Engineer: The target is a cation transporter dimerization domain-containing protein from Bacillaceae, and the binder is an antibody Fv.

Target: YKDIIFANEGVKGLKDIRRRNYGNNEVIDVVILVDANLEITEAHDVASVVEKKMVEEQGVYEVHVHVEPKEA

Starting design: VH: QVQLVQSGAEVKKPGSSVKVSCKASGGISNDQRLSWVRQAPGQGLEWMGGIVLSFDYANYAQKFQGRVTITADESSAYMELSSLRSEDTAVYYCATRYSDQPFTGFHYWGQGTLVTVSS VL: DIQMTQSPSTLSASVGDRVTITCRASQNVLYYLAWYQQKPGKAPNLLIYKASNLQTGVPSRFSGSGSGTEFTLTISSLQPDDLATYYCQQLVFLSTFGQGTKVEVK

Folding the sequences together gives this model.
């Protein structure tokens, strides 16, 4: 999962990653760190790209990406 | 001003490895992303990979996965390319963005390191 | 992975001509695209970021446009100093460069 998360230029870190299983369905929650100066739309774009690539390349059922600012 | 200073030119034999260093002088944040880009003679730019310095996590272009290792310490990054072939002859650049903001492209470039692979 | 394709590969134009270079992405890269100028023997120089923003110190004859999968770099009036190779770069996922466009002044 880290390879996909860090492939986006907007990602500066990974705070947390958690898996939950509902039978055979895997749900992933990820907290990524981005620049504190990011515009809201840019932060959304980072989260959306990471979600899309995680689903496409890892085949997980559902991915929730949460974005937090990286402290300076 | 950020200044990226790379190690000197190298001549290598096929099958060997090379390690190029890139030292940031000036105010580069430890949470910056530093990338490696190469350019063979007469050819285009080719992104090899990058590293987030403070997280010590590198990601690589698929073409180089398994042959390249990018590492970092406090203000320097290193790129090691193994199993060298003649087609690896290129200028190797380190580069980073202008500010802490992503998506601004690479404003700061090292001077380049020529690696020549010849028998 | 995201392929970036530039056209033309080589362009020859006269001083004062309007020059247009196109970059196409194989997937949506939104507006996270940069343009670079590289002169022989030198590192690339950033011209445009986020598709249309002029980097500080870049002459106003350079402009960028586009989003999604199709982008354009325009030089409104070509100058001798613009003899260079130009590259686009996507910054969305596993960054990639276009193959380059060499601009020659005839």
């Amino acid at each position: 999962y880290k390879d996909i998360i860090f492939a986006n230029e907007g990602v500066k870190g990974l705070k947390d990653i958690r898996r939950r299983n509902y039978g055979n369905n895997e749900v992933i929650d990820v907290v990524i760190l981005v620049d504190a100066n990011l515009e809201i739309t840019e932060a959304h774009d980072v989260a959306s790209v990471v979600e899309k690539k995680m689903v496409e390349e890892q085949g997980v059922y559902e991915v929730h990406v949460h974005v937090e600012p990286k402290e300076a | 001003q950020v200044q990226l200073v790379q190690s000197g030119a190298e001549v290598k034999k096929p099958g060997s490895s090379v390690k190029v260093s890139c030292k940031a002088s000036g105010g580069i944040s430890n949470d910056q992303r530093l990338s490696w880009v190469r350019q063979a003679p007469g050819q285009g730019l080719e992104w090899m990979g990058g590293i987030v310095l403070s997280f010590d996590y590198a990601n690589y272009a698929q073409k180089f996965q398994g042959r390249v290792t990018i590492t970092a310490d406090e203000s320097s990054a290193y790129m090691e390319l193994s199993s060298l072939r003649s087609e690896d002859t290129a200028v190797y650049y380190c580069a980073t963005r202008y500010s802490d903001q992503p998506f601004t492209g690479f404003h700061y470039w090292g001077q380049g390191t020529l690696v020549t692979v010849s028998s | 992975d995201i392929q970036m394709t530039q056209s033309p590969s080589t362009l020859s134009a006269s001083v004062g001509d309007r020059v247009t270079i196109t970059c196409r992405a194989s997937q949506n890269v939104l507006y996270y695209l940069a343009w670079y100028q590289q002169k022989p023997g030198k590192a690339p120089n950033l011209l445009i970021y986020k598709a249309s923003n002029l980097q500080t110190g870049v002459p106003s004859r350079f402009s960028g446009s586009g989003s999604g999968t199709e982008f354009t770099l325009t030089i409104s009036s070509l100058q001798p100093d613009d003899l260079a190779t130009y590259y686009c770069q996507q910054l969305v996922f596993l960054s990639t460069f276009g193959q380059g466009t060499k601009v020659e002044v005839k």

How does the antibody sit?

Analyst: All structures and binding outcomes here are computed rather than measured. Numbering is sequential along each chain; antibody residues are marked heavy or light, and the rest are the target's.

Heavy CDR2 surrounds Phe6 on the target's first helix, while heavy CDR3 covers the Glu9–Gly10 loop and reaches Lys12. The light chain meets Ala7 and follows the helix bearing Glu42, Asp45, Val49 and Lys53.

Engineer: How does light Tyr32His/Phe93Asn compare with the starting design?

Analyst: It is predicted to underperform. Light His32 still touches Glu42 but loses the tyrosine's packing and hydrogen bond with Asp45. Light Asn93 only grazes the Ile4, Ala7 and Lys53 patch that phenylalanine covered. Either loss could be responsible.

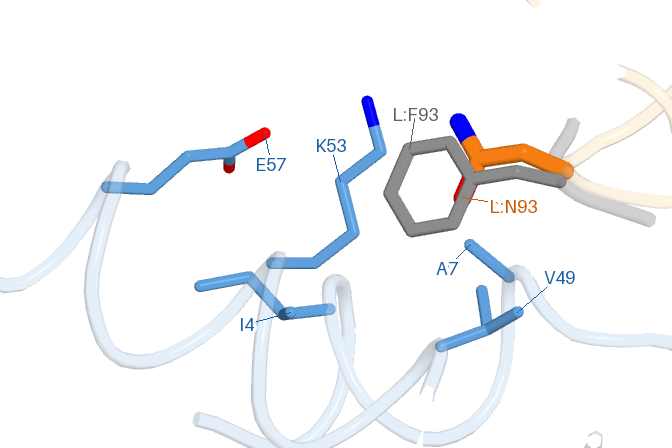
Light Phe93Asn near target Ile4, Ala7 and Lys53, with the old side chain gray, the new one orange and target residues blue. The close-ups each come from a single predicted structure, whose polar contacts are dashed; a bond that most other predictions lack is treated as absent in the text.

Engineer: Does heavy Asp100Tyr make the binder less effective?

Analyst: Yes, less effective in the model. Aspartate forms a salt bridge with Lys12, whereas the uncharged tyrosine merely brushes Asn37. Its extra bulk seems to offer little in return for the lost charge pair.

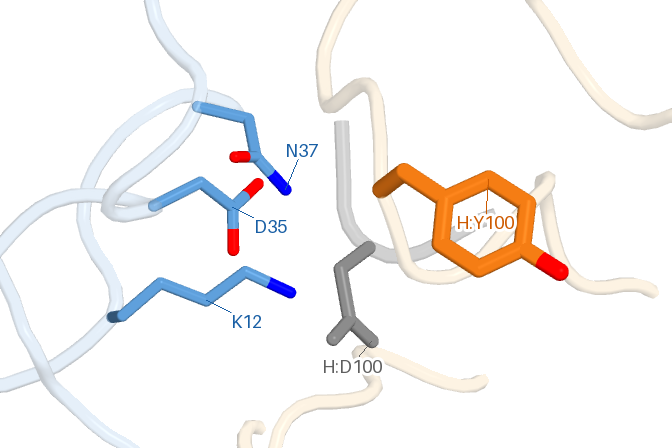
Heavy Asp100Tyr with target Lys12, Asp35 and Asn37.

Engineer: So if I introduce heavy Asp100Thr/light Ser95Arg, does binding go down?

Analyst: Yes, predicted binding drops. Light Arg95 makes salt bridges with Glu39 and Glu42, where serine had no stable contact. But heavy Thr100 gives up the Lys12 bridge, and heavy Val52 leaves Phe6 and Lys12. The new pairs apparently cannot offset that disruption.

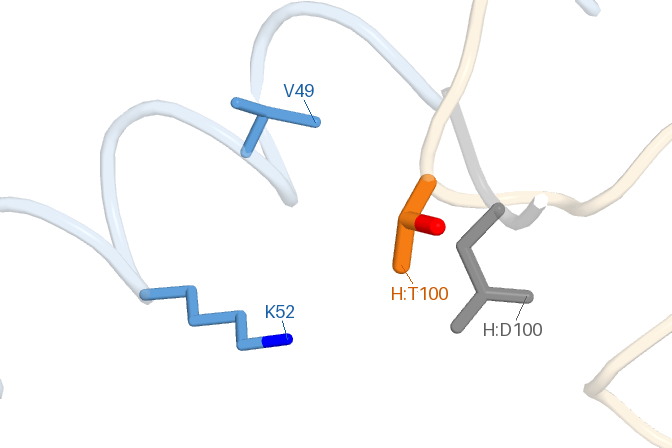
Heavy Asp100Thr near target Val49 and Lys52, with the old binder laid onto the new pose.

Engineer: Is heavy Asn59Met neutral as far as binding goes?

Analyst: Yes, it is predicted to be neutral. Both side chains rest against Phe6, so the more hydrophobic methionine seems only to repeat an existing contact. The starting design remains the best design so far.

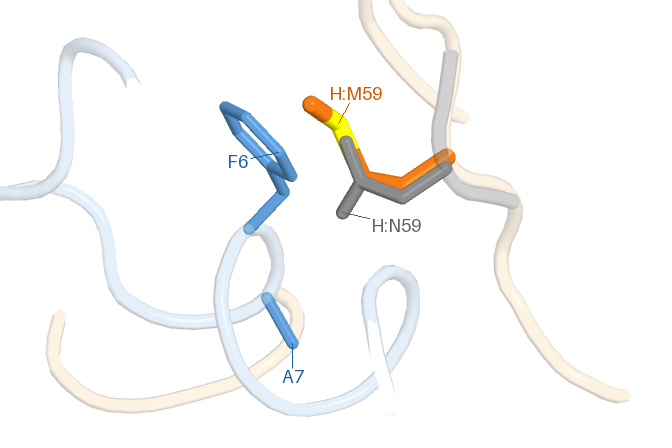
Heavy Asn59Met beside target Phe6 and Ala7.

Engineer: Does heavy Asp31Gln enhance affinity?

Analyst: No, computed affinity is comparable, and the replacement is not kept. Aspartate lies against Lys12 and forms a salt bridge, while glutamine finds no lasting partner. That particular bridge looks dispensable, perhaps because heavy Asp100 also pairs with Lys12.

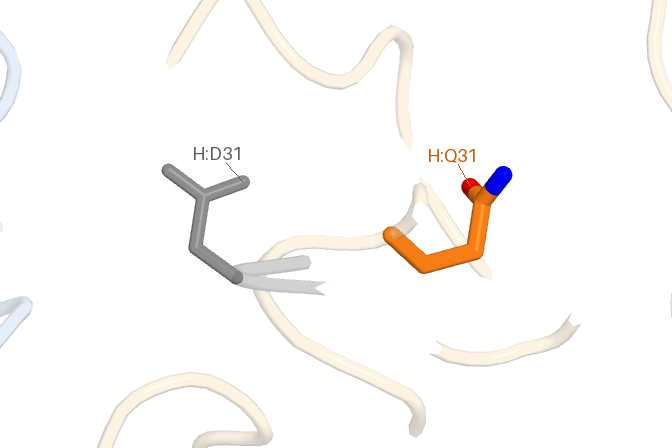
Heavy Asp31Gln, with the old binder laid onto the new pose and no target residue close enough to draw.

Engineer: How does heavy Tyr57Trp/light Leu30Arg compare with the best design so far?

Analyst: It probably underperforms. Light Arg30 adds a salt bridge to leucine's contact with Asp45. Heavy Trp57 hydrogen-bonds to the Lys2 backbone but loses tyrosine's packing and hydrogen bonds with Asp3, and neighbouring contacts with Lys12 and Leu14 disappear. The larger ring may unsettle heavy CDR2, though the two effects are not separated.

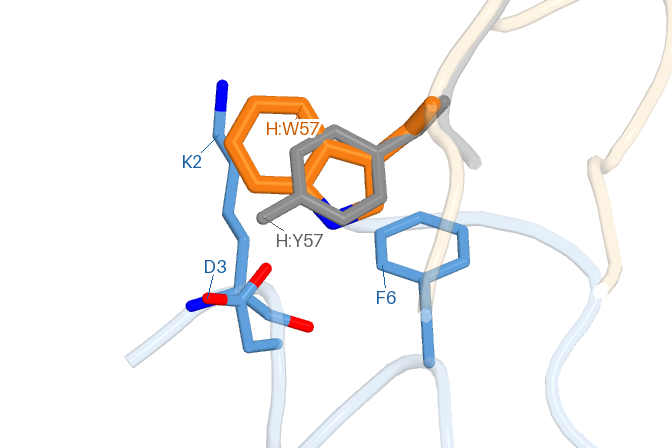
Heavy Tyr57Trp with target Lys2, Asp3 and Phe6.

Engineer: Does heavy Phe103Arg render the binder less effective?

Analyst: Yes, it is expected to be less effective. Phenylalanine lies across Glu9, Gly10 and Val46. Arginine hydrogen-bonds to Asn8 but leaves Gly10, and light Val92 loses its backbone bond to Asn8. A flat ring probably covers the exposed backbone at glycine better than a flexible, charged chain.

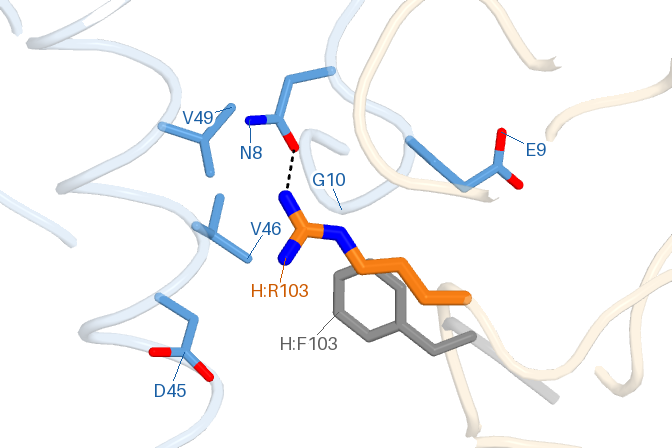
Heavy Phe103Arg among target Asn8, Glu9, Gly10 and Val46.

Engineer: If I introduce heavy Asp100Asn/light Val92Ala, does binding go down?

Analyst: Yes, predicted binding drops sharply. Asparagine lacks the charge that paired with Lys12, and alanine shortens the side chain that met Val49. The model cannot place this variant reliably, so there are no new contacts to explain the size of the drop.

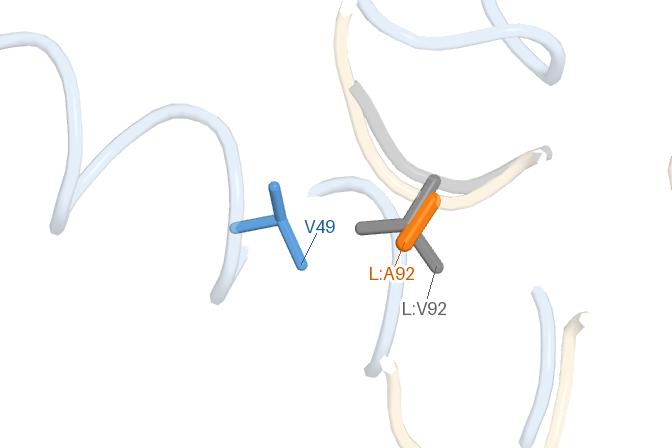
Light Val92Ala with target Val49.

Engineer: Is light Tyr32Phe/Phe93Asn a neutral change?

Analyst: No, it is predicted to be detrimental. Lacking the hydroxyl, light Phe32 scarcely reaches Asp45, although light Tyr31 takes over the hydrogen bond. Light Asn93 again gives up the ring's packing around Ala7. Both pairs containing it do worse, which casts suspicion on it without isolating it.

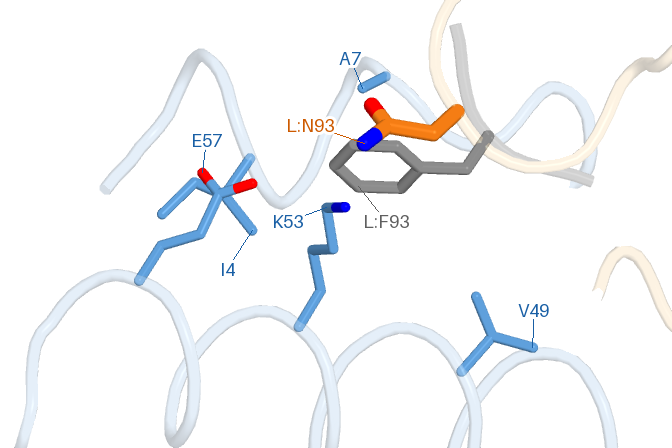
Light Phe93Asn with target Ile4, Ala7, Val49 and Lys53.

Engineer: Does heavy Phe55Glu show enhanced affinity over the best design so far?

Analyst: Yes, modelled affinity is enhanced, and the replacement carries forward. Glutamate keeps the ring's contacts with Phe6 and Gly13, loses Leu14 and forms a salt bridge with Lys70. Heavy Ser54 also gains a hydrogen bond to Lys70. Engaging that lysine plausibly outweighs the lost hydrophobic contact.

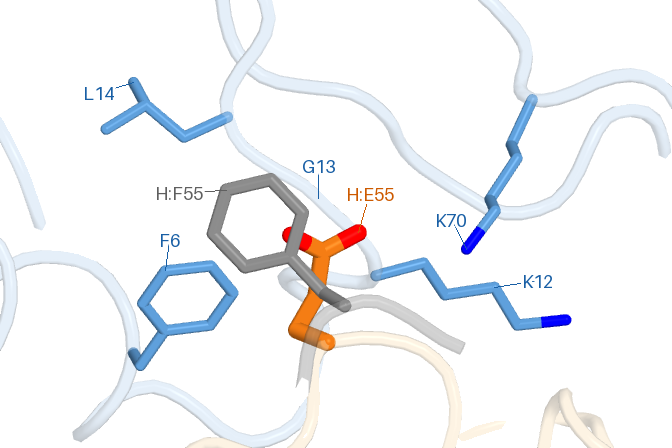
Heavy Phe55Glu with target Phe6, Gly13, Leu14 and Lys70.

Engineer: How does heavy Pro102Leu/Phe103Leu fare against that new design?

Analyst: It probably underperforms. Heavy Leu102 trades proline's Glu9 contact for Lys12 and Asp35, while heavy Leu103 no longer reaches Val46. Light Tyr32 also loses its packing against Glu42. Hydrophobicity alone seems insufficient here; proline's rigidity, the aromatic ring's reach or both may matter.

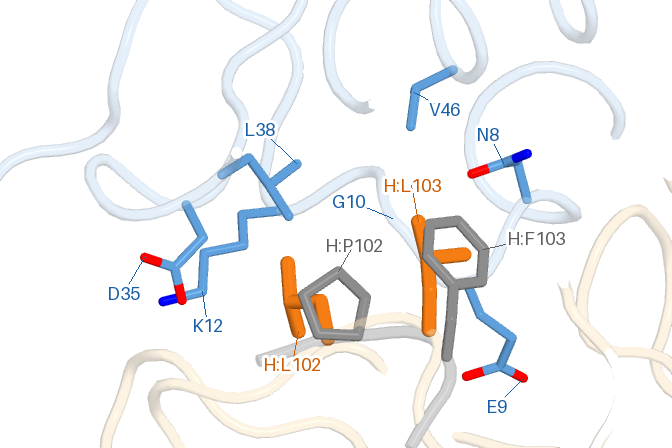
Heavy Pro102Leu/Phe103Leu with target Glu9, Gly10, Leu38 and Val46.

Engineer: Does heavy Tyr57Phe/light Tyr31Lys make the binder less effective?

Analyst: No, it is predicted to be more effective, and both replacements are kept. Heavy Phe57 loses the hydrogen bonds to Asp3 but still lies against Lys2, Asp3 and Phe6. Light Lys31 turns a glancing contact into packing and a salt bridge with Glu42. A positive charge should suit that acidic helix, but the gain belongs to the pair.

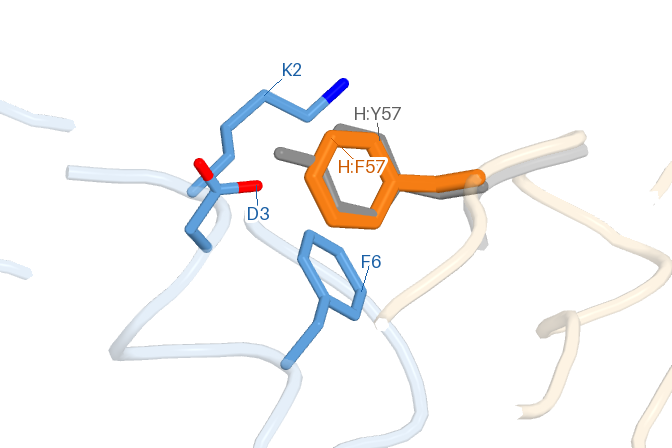
Heavy Tyr57Phe beside target Lys2, Asp3 and Phe6.

Engineer: So if I add light Leu91Ser/Leu94Tyr, does binding go down?

Analyst: No, predicted binding goes up, making this the best design so far. Light Ser91 hydrogen-bonds to Glu9, which leucine hardly reached. Light Tyr94 preserves the packing and backbone bond with Ala7 and extends to Asp3, adding packing and a hydrogen bond. Each offers a hydroxyl to an acidic residue, and either could drive the gain.

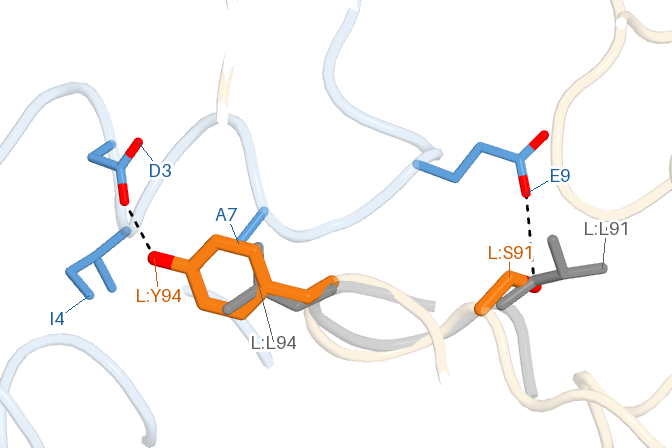
Light Leu91Ser/Leu94Tyr with target Asp3, Ala7 and Glu9.

Engineer: Is heavy Pro102Asn neutral for binding?

Analyst: No, the model finds it detrimental. Proline fits against Glu9, Gly10 and Leu38, while asparagine retains only Leu38. Heavy Gln101 also loses its bond to Asp35, and heavy Phe103 its contact with Asn8, suggesting that proline positions its neighbours.

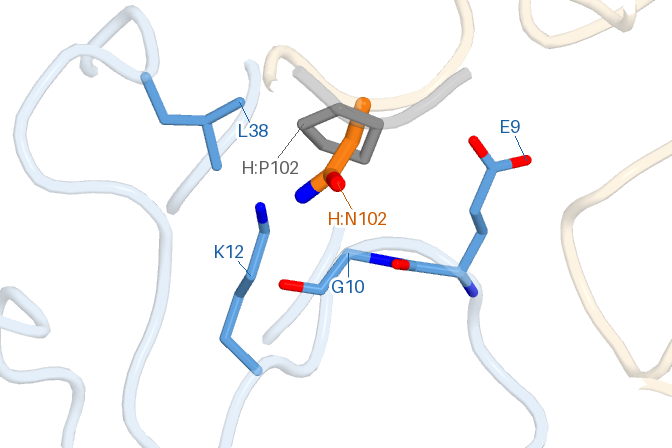
Heavy Pro102Asn near target Glu9, Gly10 and Leu38.

Engineer: Does heavy Phe103Val/light Tyr32Trp enhance affinity?

Analyst: No, predicted affinity is greatly diminished. Heavy Val103 only skims Gly10 and Leu38. Light Trp32 abandons Glu42 and Asp45 for Asn8, Gly10 and Val46, where the phenylalanine sat, and heavy Pro102 comes away from Glu9 and Gly10. Tryptophan appears to fill the vacancy at the expense of tyrosine's former contacts.

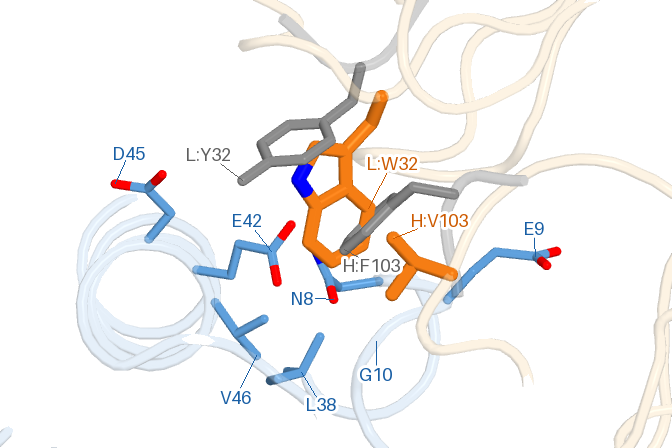
Heavy Phe103Val/light Tyr32Trp with target Asn8, Gly10, Glu42, Asp45 and Val46.

Engineer: How does heavy Asn59Phe compare with the best design so far?

Analyst: It probably matches it, and is not adopted. In this background asparagine hydrogen-bonds to the Phe6 backbone, whereas phenylalanine only grazes that residue. Light Tyr94 loses Asp3, but heavy Asp31 gains a salt bridge with Lys12, so the changes may cancel.

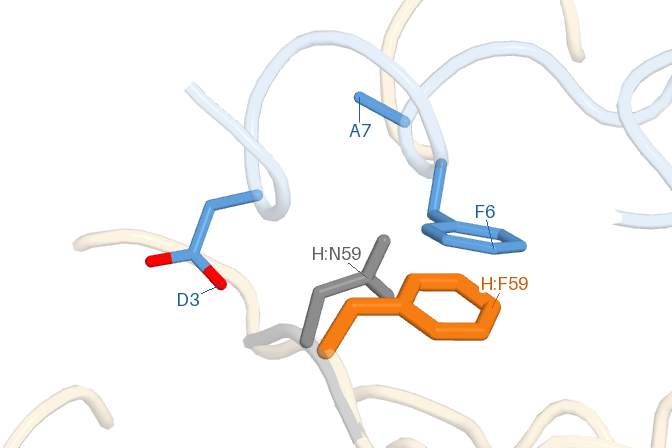
Heavy Asn59Phe with target Asp3, Phe6 and Ala7.

Engineer: Does heavy Arg33Gly/Ser54Asp render the binder less effective?

Analyst: No, it is about equally effective in the model, and is not kept. Glycine removes arginine's hydrogen bonds to the backbone of Phe6, Asn8 and Val11, and light Tyr94 loses Asp3. Heavy Asp54 turns a hydrogen bond with Lys70 into a salt bridge, while heavy Asp31 and heavy Asp100 gain backbone bonds to Lys12. These may compensate, but the contacts do not fully explain the tolerance.

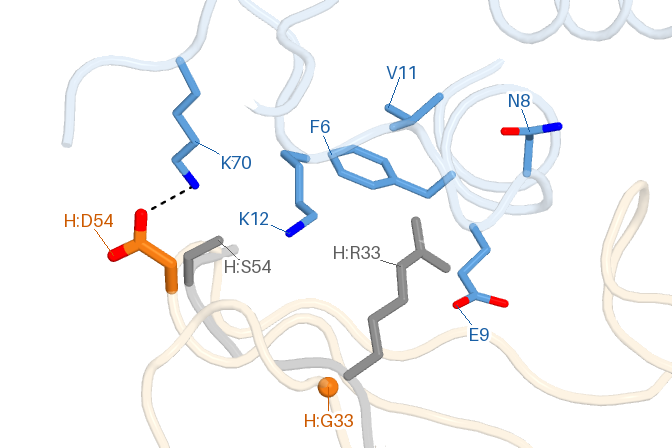
Heavy Arg33Gly/Ser54Asp with target Phe6, Asn8, Val11 and Lys70.

Engineer: If I introduce heavy Phe103Asn/light Gln27Glu, does binding go down?

Analyst: Yes, it is expected to drop. Light Glu27 replaces a hydrogen bond to Lys53 with salt bridges to Lys52 and Lys53, but approaches the like-charged Glu56. Heavy Asn103 keeps just a faint contact with Glu9, and light Ser91 loses its bond there. Losing the ring is a likely cause, since every variant without it does worse, though this pair does not isolate it.

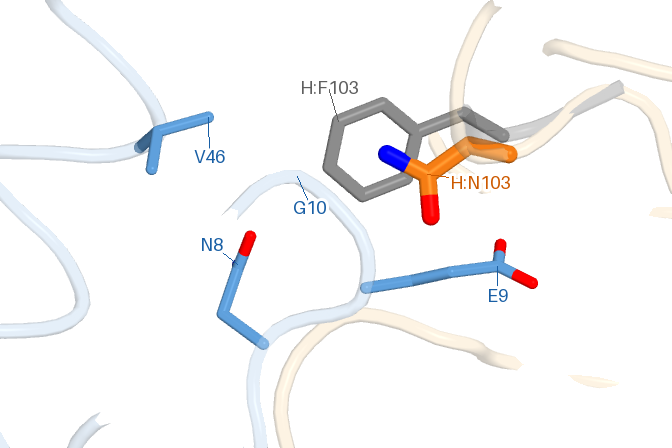
Heavy Phe103Asn with target Asn8, Glu9, Gly10 and Val46.

Engineer: Which design is best overall?

Analyst: The one combining heavy Phe55Glu/Tyr57Phe with light Tyr31Lys/Leu91Ser/Leu94Tyr. It is predicted to bind far better than the start, with a confidently modelled interface.

Final design: VH: QVQLVQSGAEVKKPGSSVKVSCKASGGISNDQRLSWVRQAPGQGLEWMGGIVLSEDFANYAQKFQGRVTITADESSAYMELSSLRSEDTAVYYCATRYSDQPFTGFHYWGQGTLVTVSS VL: DIQMTQSPSTLSASVGDRVTITCRASQNVLKYLAWYQQKPGKAPNLLIYKASNLQTGVPSRFSGSGSGTEFTLTISSLQPDDLATYYCQQSVFYSTFGQGTKVEVK

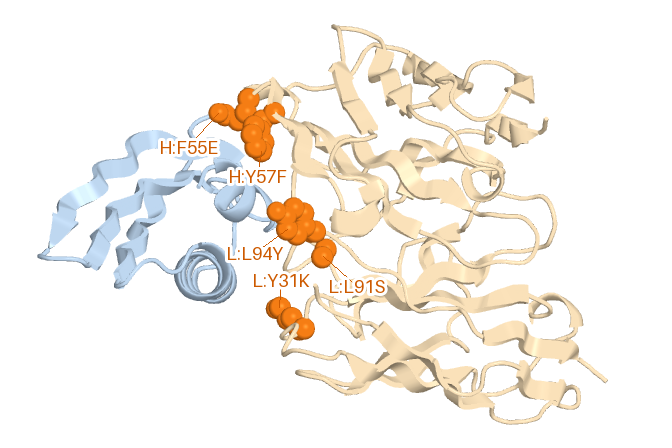
The whole final complex, with the target pale blue, the binder pale orange and side chains that differ from the start as orange spheres.

Engineer: What does this target want from a binder?

Analyst: At the centre, the predictions favor rigid heavy Pro102 and aromatic heavy Phe103, together covering Glu9, Gly10, Leu38 and Val46. They also favor keeping light Tyr32 at Asp45, light Phe93 at Ala7 and Lys53, and heavy Phe57 at Phe6, although the evidence for those comes from paired replacements.

Around that core, they favor complementary partners for the target's charges: light Lys31 for Glu42, hydroxyls at light Ser91 and light Tyr94 for Glu9 and Asp3, and acidic heavy Glu55 near Lys70. In the final model, Lys70 bonds to heavy Ser54, and the heavy Glu55 salt bridge does not persist.

Heavy positions 31 and 59 tolerate the replacements tried without benefiting. The predictions argue against replacing heavy Asp100, heavy Pro102 or heavy Phe103, and against giving up the central aromatic packing in exchange for salt bridges at the edge.